Engineer: The target is a bacterial glycine cleavage system H protein: MPELDSYRFTRTHEWVCPQGQGEALVGISDHAQSQLGDVIFLELPTVGAHLKAGDRLGAIESVKAASDLYSPASGEVAEVNPALTATPELVNQDPYQTGWLFRLKLEGDLPAGLMDAAAYDSYAQSDPH

The starting design is a 67-residue minibinder: MSPEERQKLEMLEAGLGSLKRYAEREGPEVQRVARRLERKVKARGGPDPAFFKREFRAALREIRRLQ

The predicted pose of the binder on its target:
Amino acid sequence: MPELDSYRFTRTHEWVCPQGQGEALVGISDHAQSQLGDVIFLELPTVGAHLKAGDRLGAIESVKAASDLYSPASGEVAEVNPALTATPELVNQDPYQTGWLFRLKLEGDLPAGLMDAAAYDSYAQSDPH
Amino acid sequence: MSPEERQKLEMLEAGLGSLKRYAEREGPEVQRVARRLERKVKARGGPDPAFFKREFRAALREIRRLQ
Repeated sequence: MPELDSYRFTRTHEWVCPQGQGEALVGISDHAQSQLGDVIFLELPTVGAHLKAGDRLGAIESVKAASDLYSPASGEVAEVNPALTATPELVNQDPYQTGWLFRLKLEGDLPAGLMDAAAYDSYAQSDPH
Repeated sequence: MSPEERQKLEMLEAGLGSLKRYAEREGPEVQRVARRLERKVKARGGPDPAFFKREFRAALREIRRLQ
């Protein structure tokens, strides 16, 4: 498990991790990928799209379930993870590092209501969905 | 084709690959569903992300019923 000190989490199980220079990566938590099972299809935002925190950005589909994805932060999509066009399973295998979904150029500070890793862990253990 | 449609198509193609790998672990019934999806998409006569997505979702529903 990588160090998650810089990660911030939503109630819908997305994370955002600042990368410096006003940019951040976005993905889903280990809890979320384990609940979904094997990821088969990803609907991700287009490079250049502007997202507001809380916007529905797309969806993730597995053989067991489908889930909508919501943006944890406001910003412009700078890149979609190119490895996912070959290997969407990275989302299951390495959700916090190589399984990131997209990169944002942040617009302002992260939302105040995001959880740190400890708070999120407590939340995810108490909320089975 | 728009850049948005190209990205969707790329993700659907990646998804089909993942589905085929999953099917190899599961067995012939799931493999048959995955092959049928691939044939339907190839028979379409050109890239059609909306059609591909609809058929992909139908294939996933069928697989869920097998399990």

Where do the two meet?

Analyst: All structures and binding outcomes here are computed predictions, not experimental measurements. The binder lays helices 1 and 3 across the target's hydrophobic Ile40, Phe41 and Val63, with helix 1 extending to target Thr85 and the backbone around Leu44. Nearby, the target's acidic Asp38, Glu43, Glu61 and Glu89 form salt bridges with basic side chains of the binder.

Engineer: Taking the start as the current lead, what do Glu4 to Ala and Gly15 to Ala do?

Analyst: Predicted affinity is about the same, so neither is kept. In helix 1, Ala4 rests against target Thr46, which the glutamate only grazes. Gly15 skims target Ile40, whereas Ala15 reaches Phe41. Binder Leu19 gains contact with target Ile40, but binder Gln7 loses its hydrogen bond to the target's Leu44 backbone. Small gains and losses may cancel.

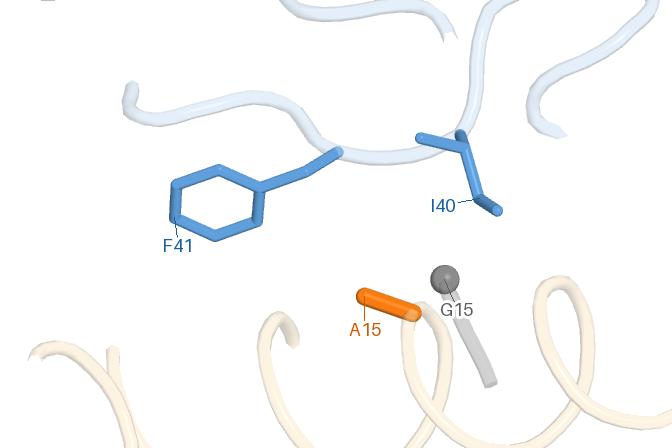
Gly15 to Ala, with the old residue in gray, the new side chain in orange, and target Ile40 and Phe41 in blue. Throughout, dashed lines are the polar contacts of just the one model drawn; the text counts only contacts that most of the models share.

Engineer: What about Met11 to Arg with Tyr22 to His?

Analyst: Predicted affinity is lower, and the pair is dropped. Met11 lies against target Thr85, while arginine only brushes that area. His22 keeps the tyrosine's contact with target Val63. Binder Gln7 also loses its backbone hydrogen bonds, and binder Ala14 leaves target Thr85. A long, charged side chain at position 11 may unsettle this stretch of helix 1, though either substitution could be responsible.

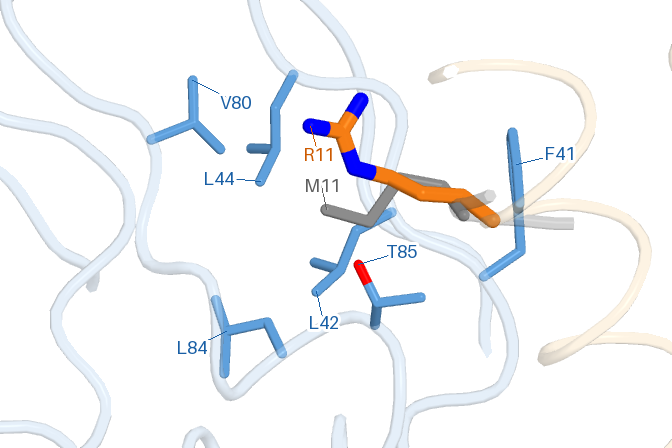
Met11 to Arg, near target Phe41, Leu44 and Thr85.

Engineer: How does the design fare with Gly15 to Trp and Arg57 to His?

Analyst: Its predicted affinity is far lower, so the start remains the current lead. The binder cannot be placed reliably, leaving no new contacts to interpret. Tryptophan may not fit where glycine sits close to target Ile40, and a mostly neutral histidine would be a poor replacement in the salt bridge from Arg57, on helix 3, to target Glu61.

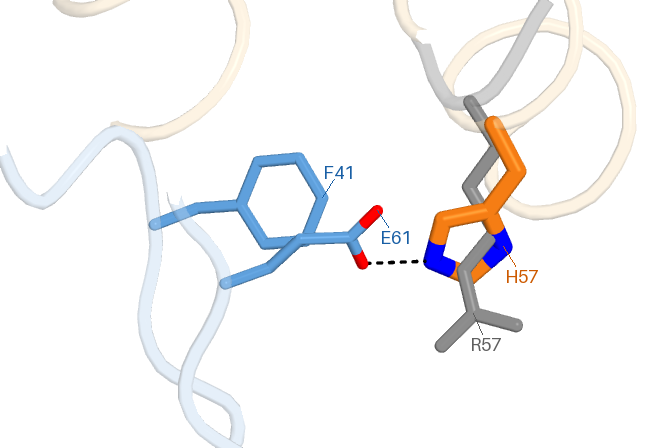
Arg57 to His, with target Phe41 and Glu61.

Engineer: And Leu12 to Tyr together with Arg21 to His?

Analyst: This step lowers predicted affinity and is set aside. Tyr12 meets target Phe41 as leucine does, but His21 gives up the salt bridge to target Glu89 and finds no stable partner. The bond from binder Gln7 to the target's Leu44 backbone also goes. The cost could come from the lost charge, the bulkier ring or both.

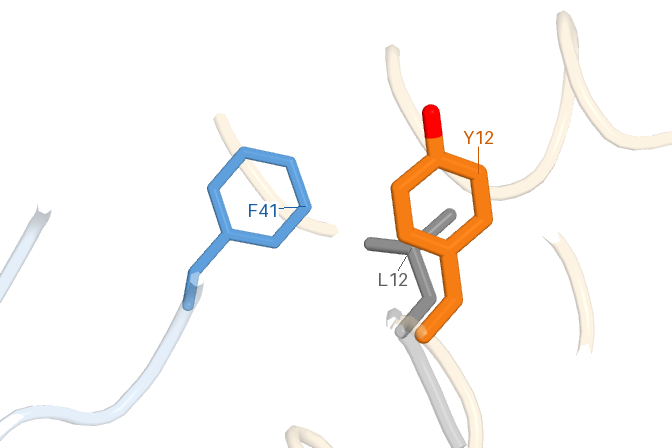
Leu12 to Tyr, beside target Phe41.

Engineer: What does Lys8 to Arg do alone?

Analyst: Predicted affinity is essentially unchanged, and lysine stays. Neither side chain holds a lasting contact with the target from this helix 1 position, although binder Gln7 now touches target Thr46. Exchanging one positive charge for another seems to matter little here.

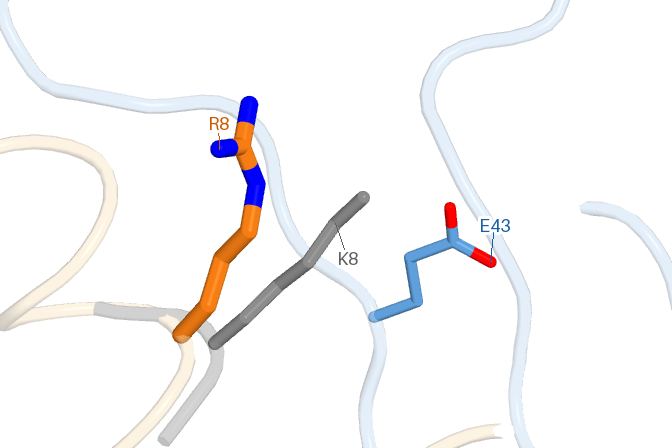
Lys8 to Arg, with target Glu43.

Engineer: What happens with Met11 to Gln?

Analyst: Predicted affinity is higher, and this becomes the current lead. Where methionine leans on target Thr85, glutamine sits against target Leu44 and hydrogen bonds to its backbone. Binder Gln7 trades its own bond to Leu44 for one to the target's Val47 backbone, while binder Leu19 and Tyr22 settle against target Ile40. Glutamine has roughly methionine's reach, and its neutral amide probably suits the exposed backbone better than either methionine or arginine.

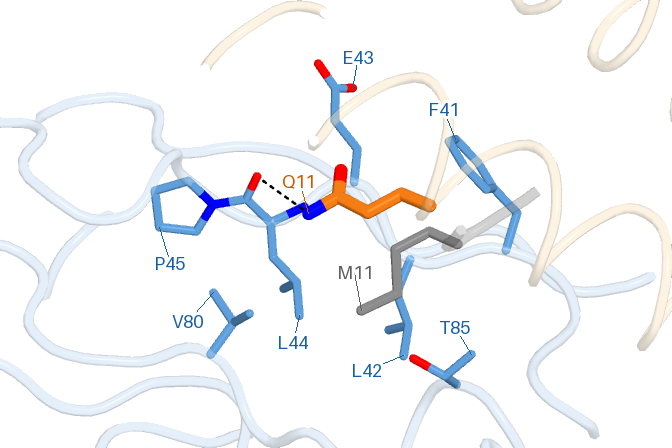
Met11 to Gln, alongside target Phe41 through Pro45, Val80 and Thr85.

Engineer: With Gln11 in place, what comes of Arg21 to Phe?

Analyst: There is no real change in predicted affinity, so arginine is retained. In the current lead, Arg21 hydrogen bonds to the target's Ala86 backbone. Phenylalanine has no consistent partner, and the salt bridge from binder Arg25 to target Asp38 disappears too. These polar contacts may add little, perhaps because water competes for them.

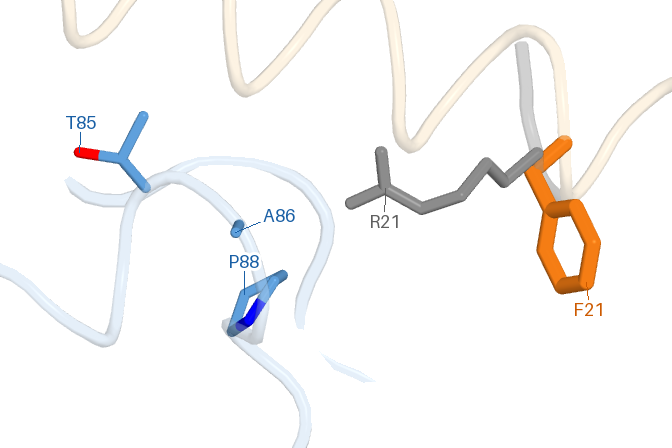
Arg21 to Phe, near target Thr85, Ala86 and Pro88.

Engineer: How about Gln7 to Val?

Analyst: Valine gives lower predicted affinity and is not kept. Gln7, early in helix 1, touches target Thr46 and hydrogen bonds to the backbone of Pro45 and Val47 on either side. Valine's short, nonpolar side chain maintains none of this, which likely explains the drop.

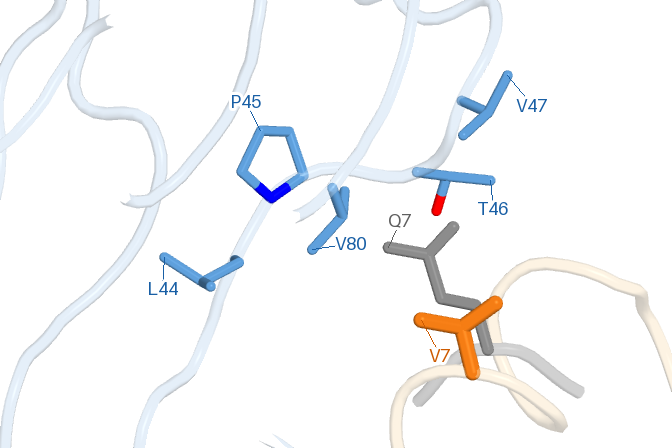
Gln7 to Val, with target Leu44 through Val47 and Val80.

Engineer: What is the effect of Ser18 to Trp?

Analyst: Predicted affinity falls, and the current lead stands. Serine, on helix 1, contacts target Ile40, while tryptophan spreads across Asp38, Ile40 and Val63. However, binder Tyr22 loses target Ile40, and binder Gln7 loses its backbone bonds. The large ring seems to gain its contacts by disturbing how the rest of the helix sits.

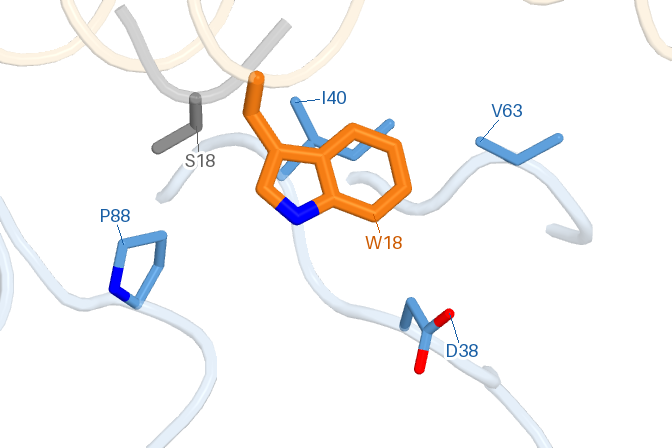
Ser18 to Trp, among target Asp38, Ile40, Val63 and Pro88.

Engineer: Suppose the step is Gln11 to Ala plus Arg64 to Ile.

Analyst: Then predicted affinity is far lower, and both are discarded. No dependable arrangement of the complex emerges, so only the old contacts offer clues. Alanine cannot make Gln11's bond to the target backbone. Binder Arg64, on helix 3, forms a salt bridge with target Glu61 and hydrogen bonds to the backbone of target Ser62 and Ala65, which isoleucine's side chain cannot do. Either loss could matter.

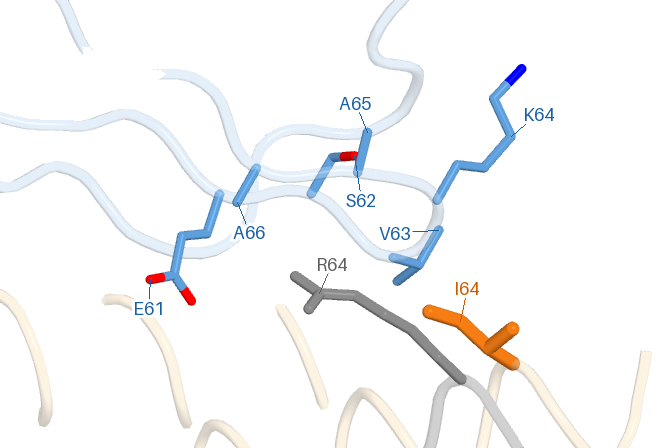
Arg64 to Ile, beside target Glu61 through Ala66.

Engineer: Where does Leu12 to Val leave things?

Analyst: Predicted affinity is about level, so leucine remains. The shorter valine only grazes target Phe41, and binder Tyr22 comes off target Ile40. Meanwhile, binder Lys8 bonds to the target's Leu44 backbone and binder Leu60 meets target Ser62, possibly making up the difference.

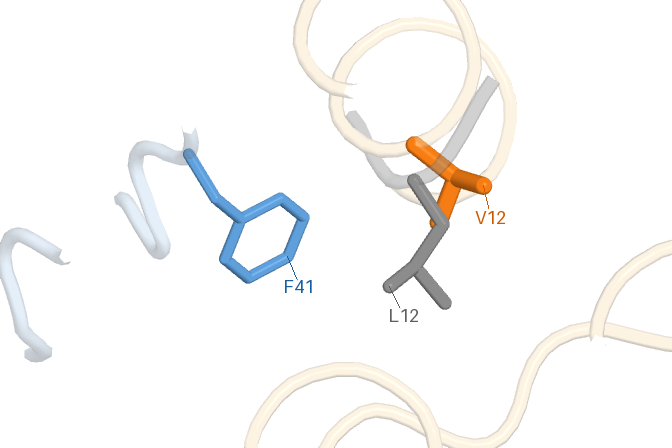
Leu12 to Val, next to target Phe41.

Engineer: And Phe56 to Leu?

Analyst: Predicted affinity is far higher, and Leu56 joins Gln11 in the current lead. From helix 3, phenylalanine contacts target Ile40 and Phe41, while leucine keeps just Phe41. Binder Arg57 loses a salt bridge to target Glu43 but also escapes the like charge of target Arg56. The contacts do not explain so large a gain. Perhaps a smaller aliphatic side chain fits the hydrophobic strand more comfortably than a rigid ring.

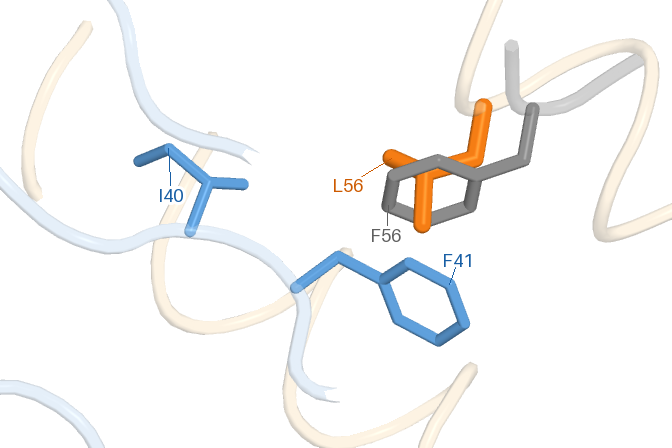
Phe56 to Leu, with target Ile40 and Phe41.

Engineer: From there, what do Leu19 to Val and Tyr22 to Met give?

Analyst: They give lower predicted affinity, and neither carries forward. Position 19 only skims target Ile40 with either side chain. Met22 keeps target Ile40 but loses the tyrosine's contact with Val63. Binder Arg21 and Arg25 also lose their salt bridges, and binder Arg57 again approaches target Arg56. Tyrosine may help seat this end of helix 1, but the step does not isolate it.

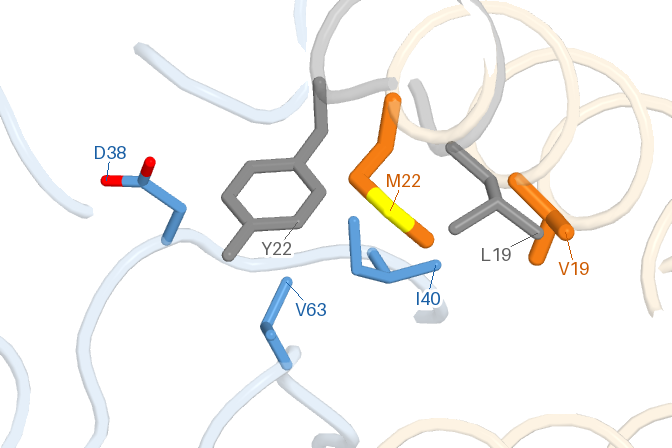
Tyr22 to Met and Leu19 to Val, near target Asp38, Ile40 and Val63.

Engineer: What about Ser18 to Ala with Lys53 to Leu?

Analyst: Predicted affinity rises, and both enter the current lead. Ala18 touches target Ile40 more lightly than serine does. On helix 3, Leu53 exchanges lysine's salt bridge with target Glu43 for hydrophobic contact with Phe41. Binder Gln11 gains contact with that ring and a bond to the target's Leu42 backbone, while binder Gln7 releases its backbone bonds. Alanine may stabilize its helix, and leucine may help bury the ring, but their contributions cannot be separated.

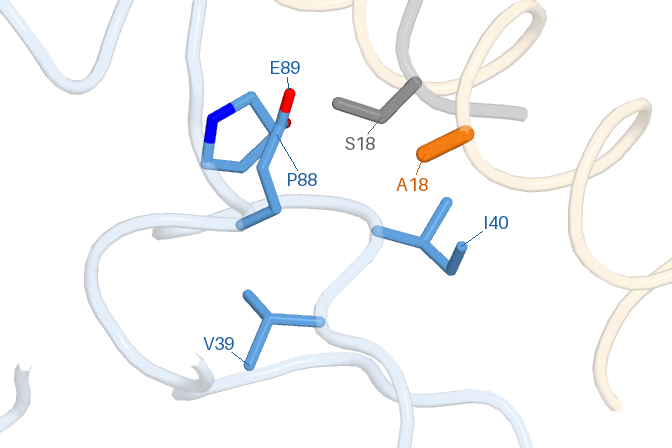
Ser18 to Ala, with target Val39, Ile40, Pro88 and Glu89.

Engineer: How do Leu56 to Thr and Leu60 to Tyr turn out?

Analyst: Predicted affinity is far lower, so both leucines stay. In the current lead, each rests on target Ile40. Thr56 makes no lasting contact, while Tyr60 extends over target Ile40, Phe41 and Glu61. Binder Gln11 loses its hold on target Phe41 and Leu42. Threonine may be too small and polar for this patch, or tyrosine may crowd it.

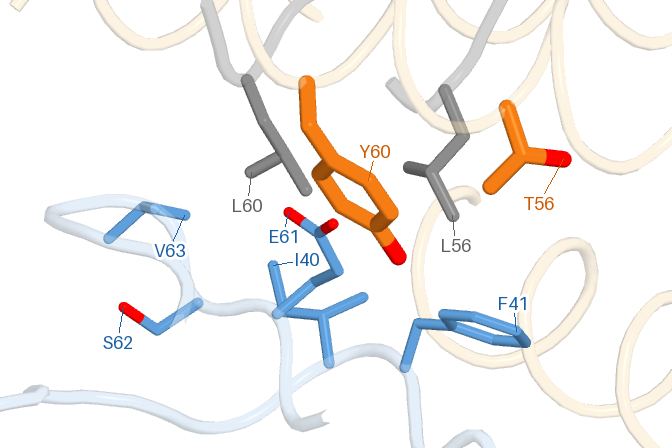
Leu60 to Tyr and Leu56 to Thr, near target Ile40, Phe41 and Glu61 through Val63.

Engineer: What happens with Ile63 to Trp?

Analyst: The substitution leaves predicted affinity far lower and is dropped. Near the end of helix 3, isoleucine only brushes target Val63, whereas tryptophan lies against it. Binder Tyr22 also gains target Ile40, and binder Arg57 pairs with target Glu43. These added contacts do not account for the loss, though the bulky ring might be hard to accommodate beside the target loop.

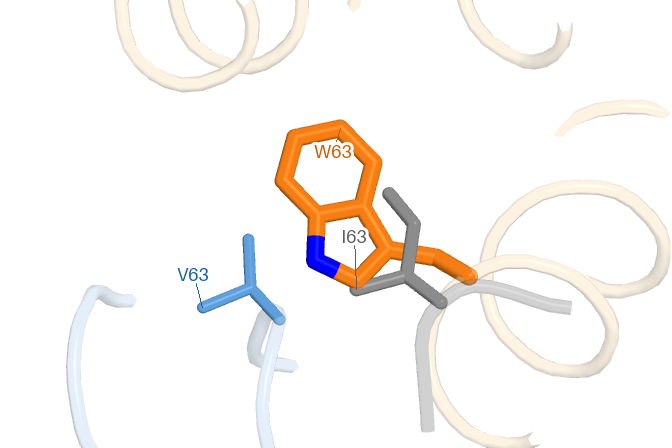
Ile63 to Trp, beside target Val63.

Engineer: Which design is best overall?

Analyst: The one carrying Met11 to Gln, Ser18 to Ala, Lys53 to Leu and Phe56 to Leu. Its predicted affinity is far higher than the start's, and its interface is modelled with confidence.

Its sequence is: MSPEERQKLEQLEAGLGALKRYAEREGPEVQRVARRLERKVKARGGPDPAFFLRELRAALREIRRLQ

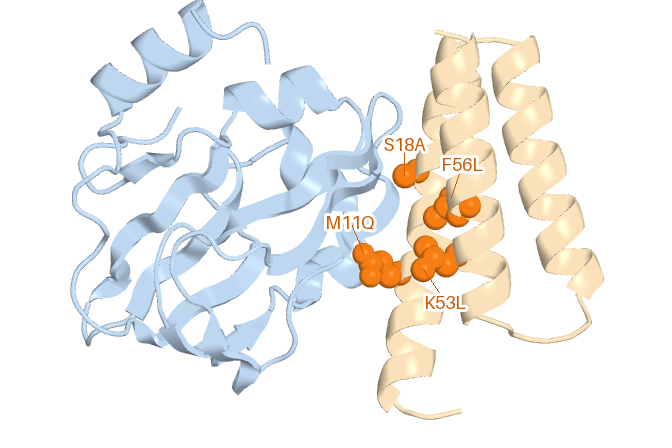
The whole final complex, with the target in pale blue, the binder in pale orange and side chains that differ from the start as orange spheres.

Engineer: So what does this target want from a binder?

Analyst: The predictions favor medium-sized aliphatic side chains over the target's hydrophobic strand. In the final complex, binder Leu12 and Leu53 cover target Phe41, while binder Leu19, Leu56 and Leu60 cover target Ile40. Leucine at 56 has the clearest support. Nearby, they favor small residues at binder positions 15 and 18, with Tyr22 retained against target Asp38 and Val63.

They also favor glutamine at binder positions 7 and 11, which end up hydrogen bonding to target Thr85 and the Leu42 backbone, respectively. Binder Arg57 and Arg64 pair with target Glu61, and Arg64 also bonds to the backbone of target Ser62 and Ala65. Both look worth keeping, although each is replaced only alongside another substitution. Binder Arg21 appears more dispensable.

The predictions argue against tryptophan at binder positions 18 and 63 and valine at 7. From paired substitutions, they more tentatively disfavor arginine at 11, large rings at 15 or 60, and a small polar residue at 56. On this surface, a bigger side chain can touch more of the target and still lower predicted affinity.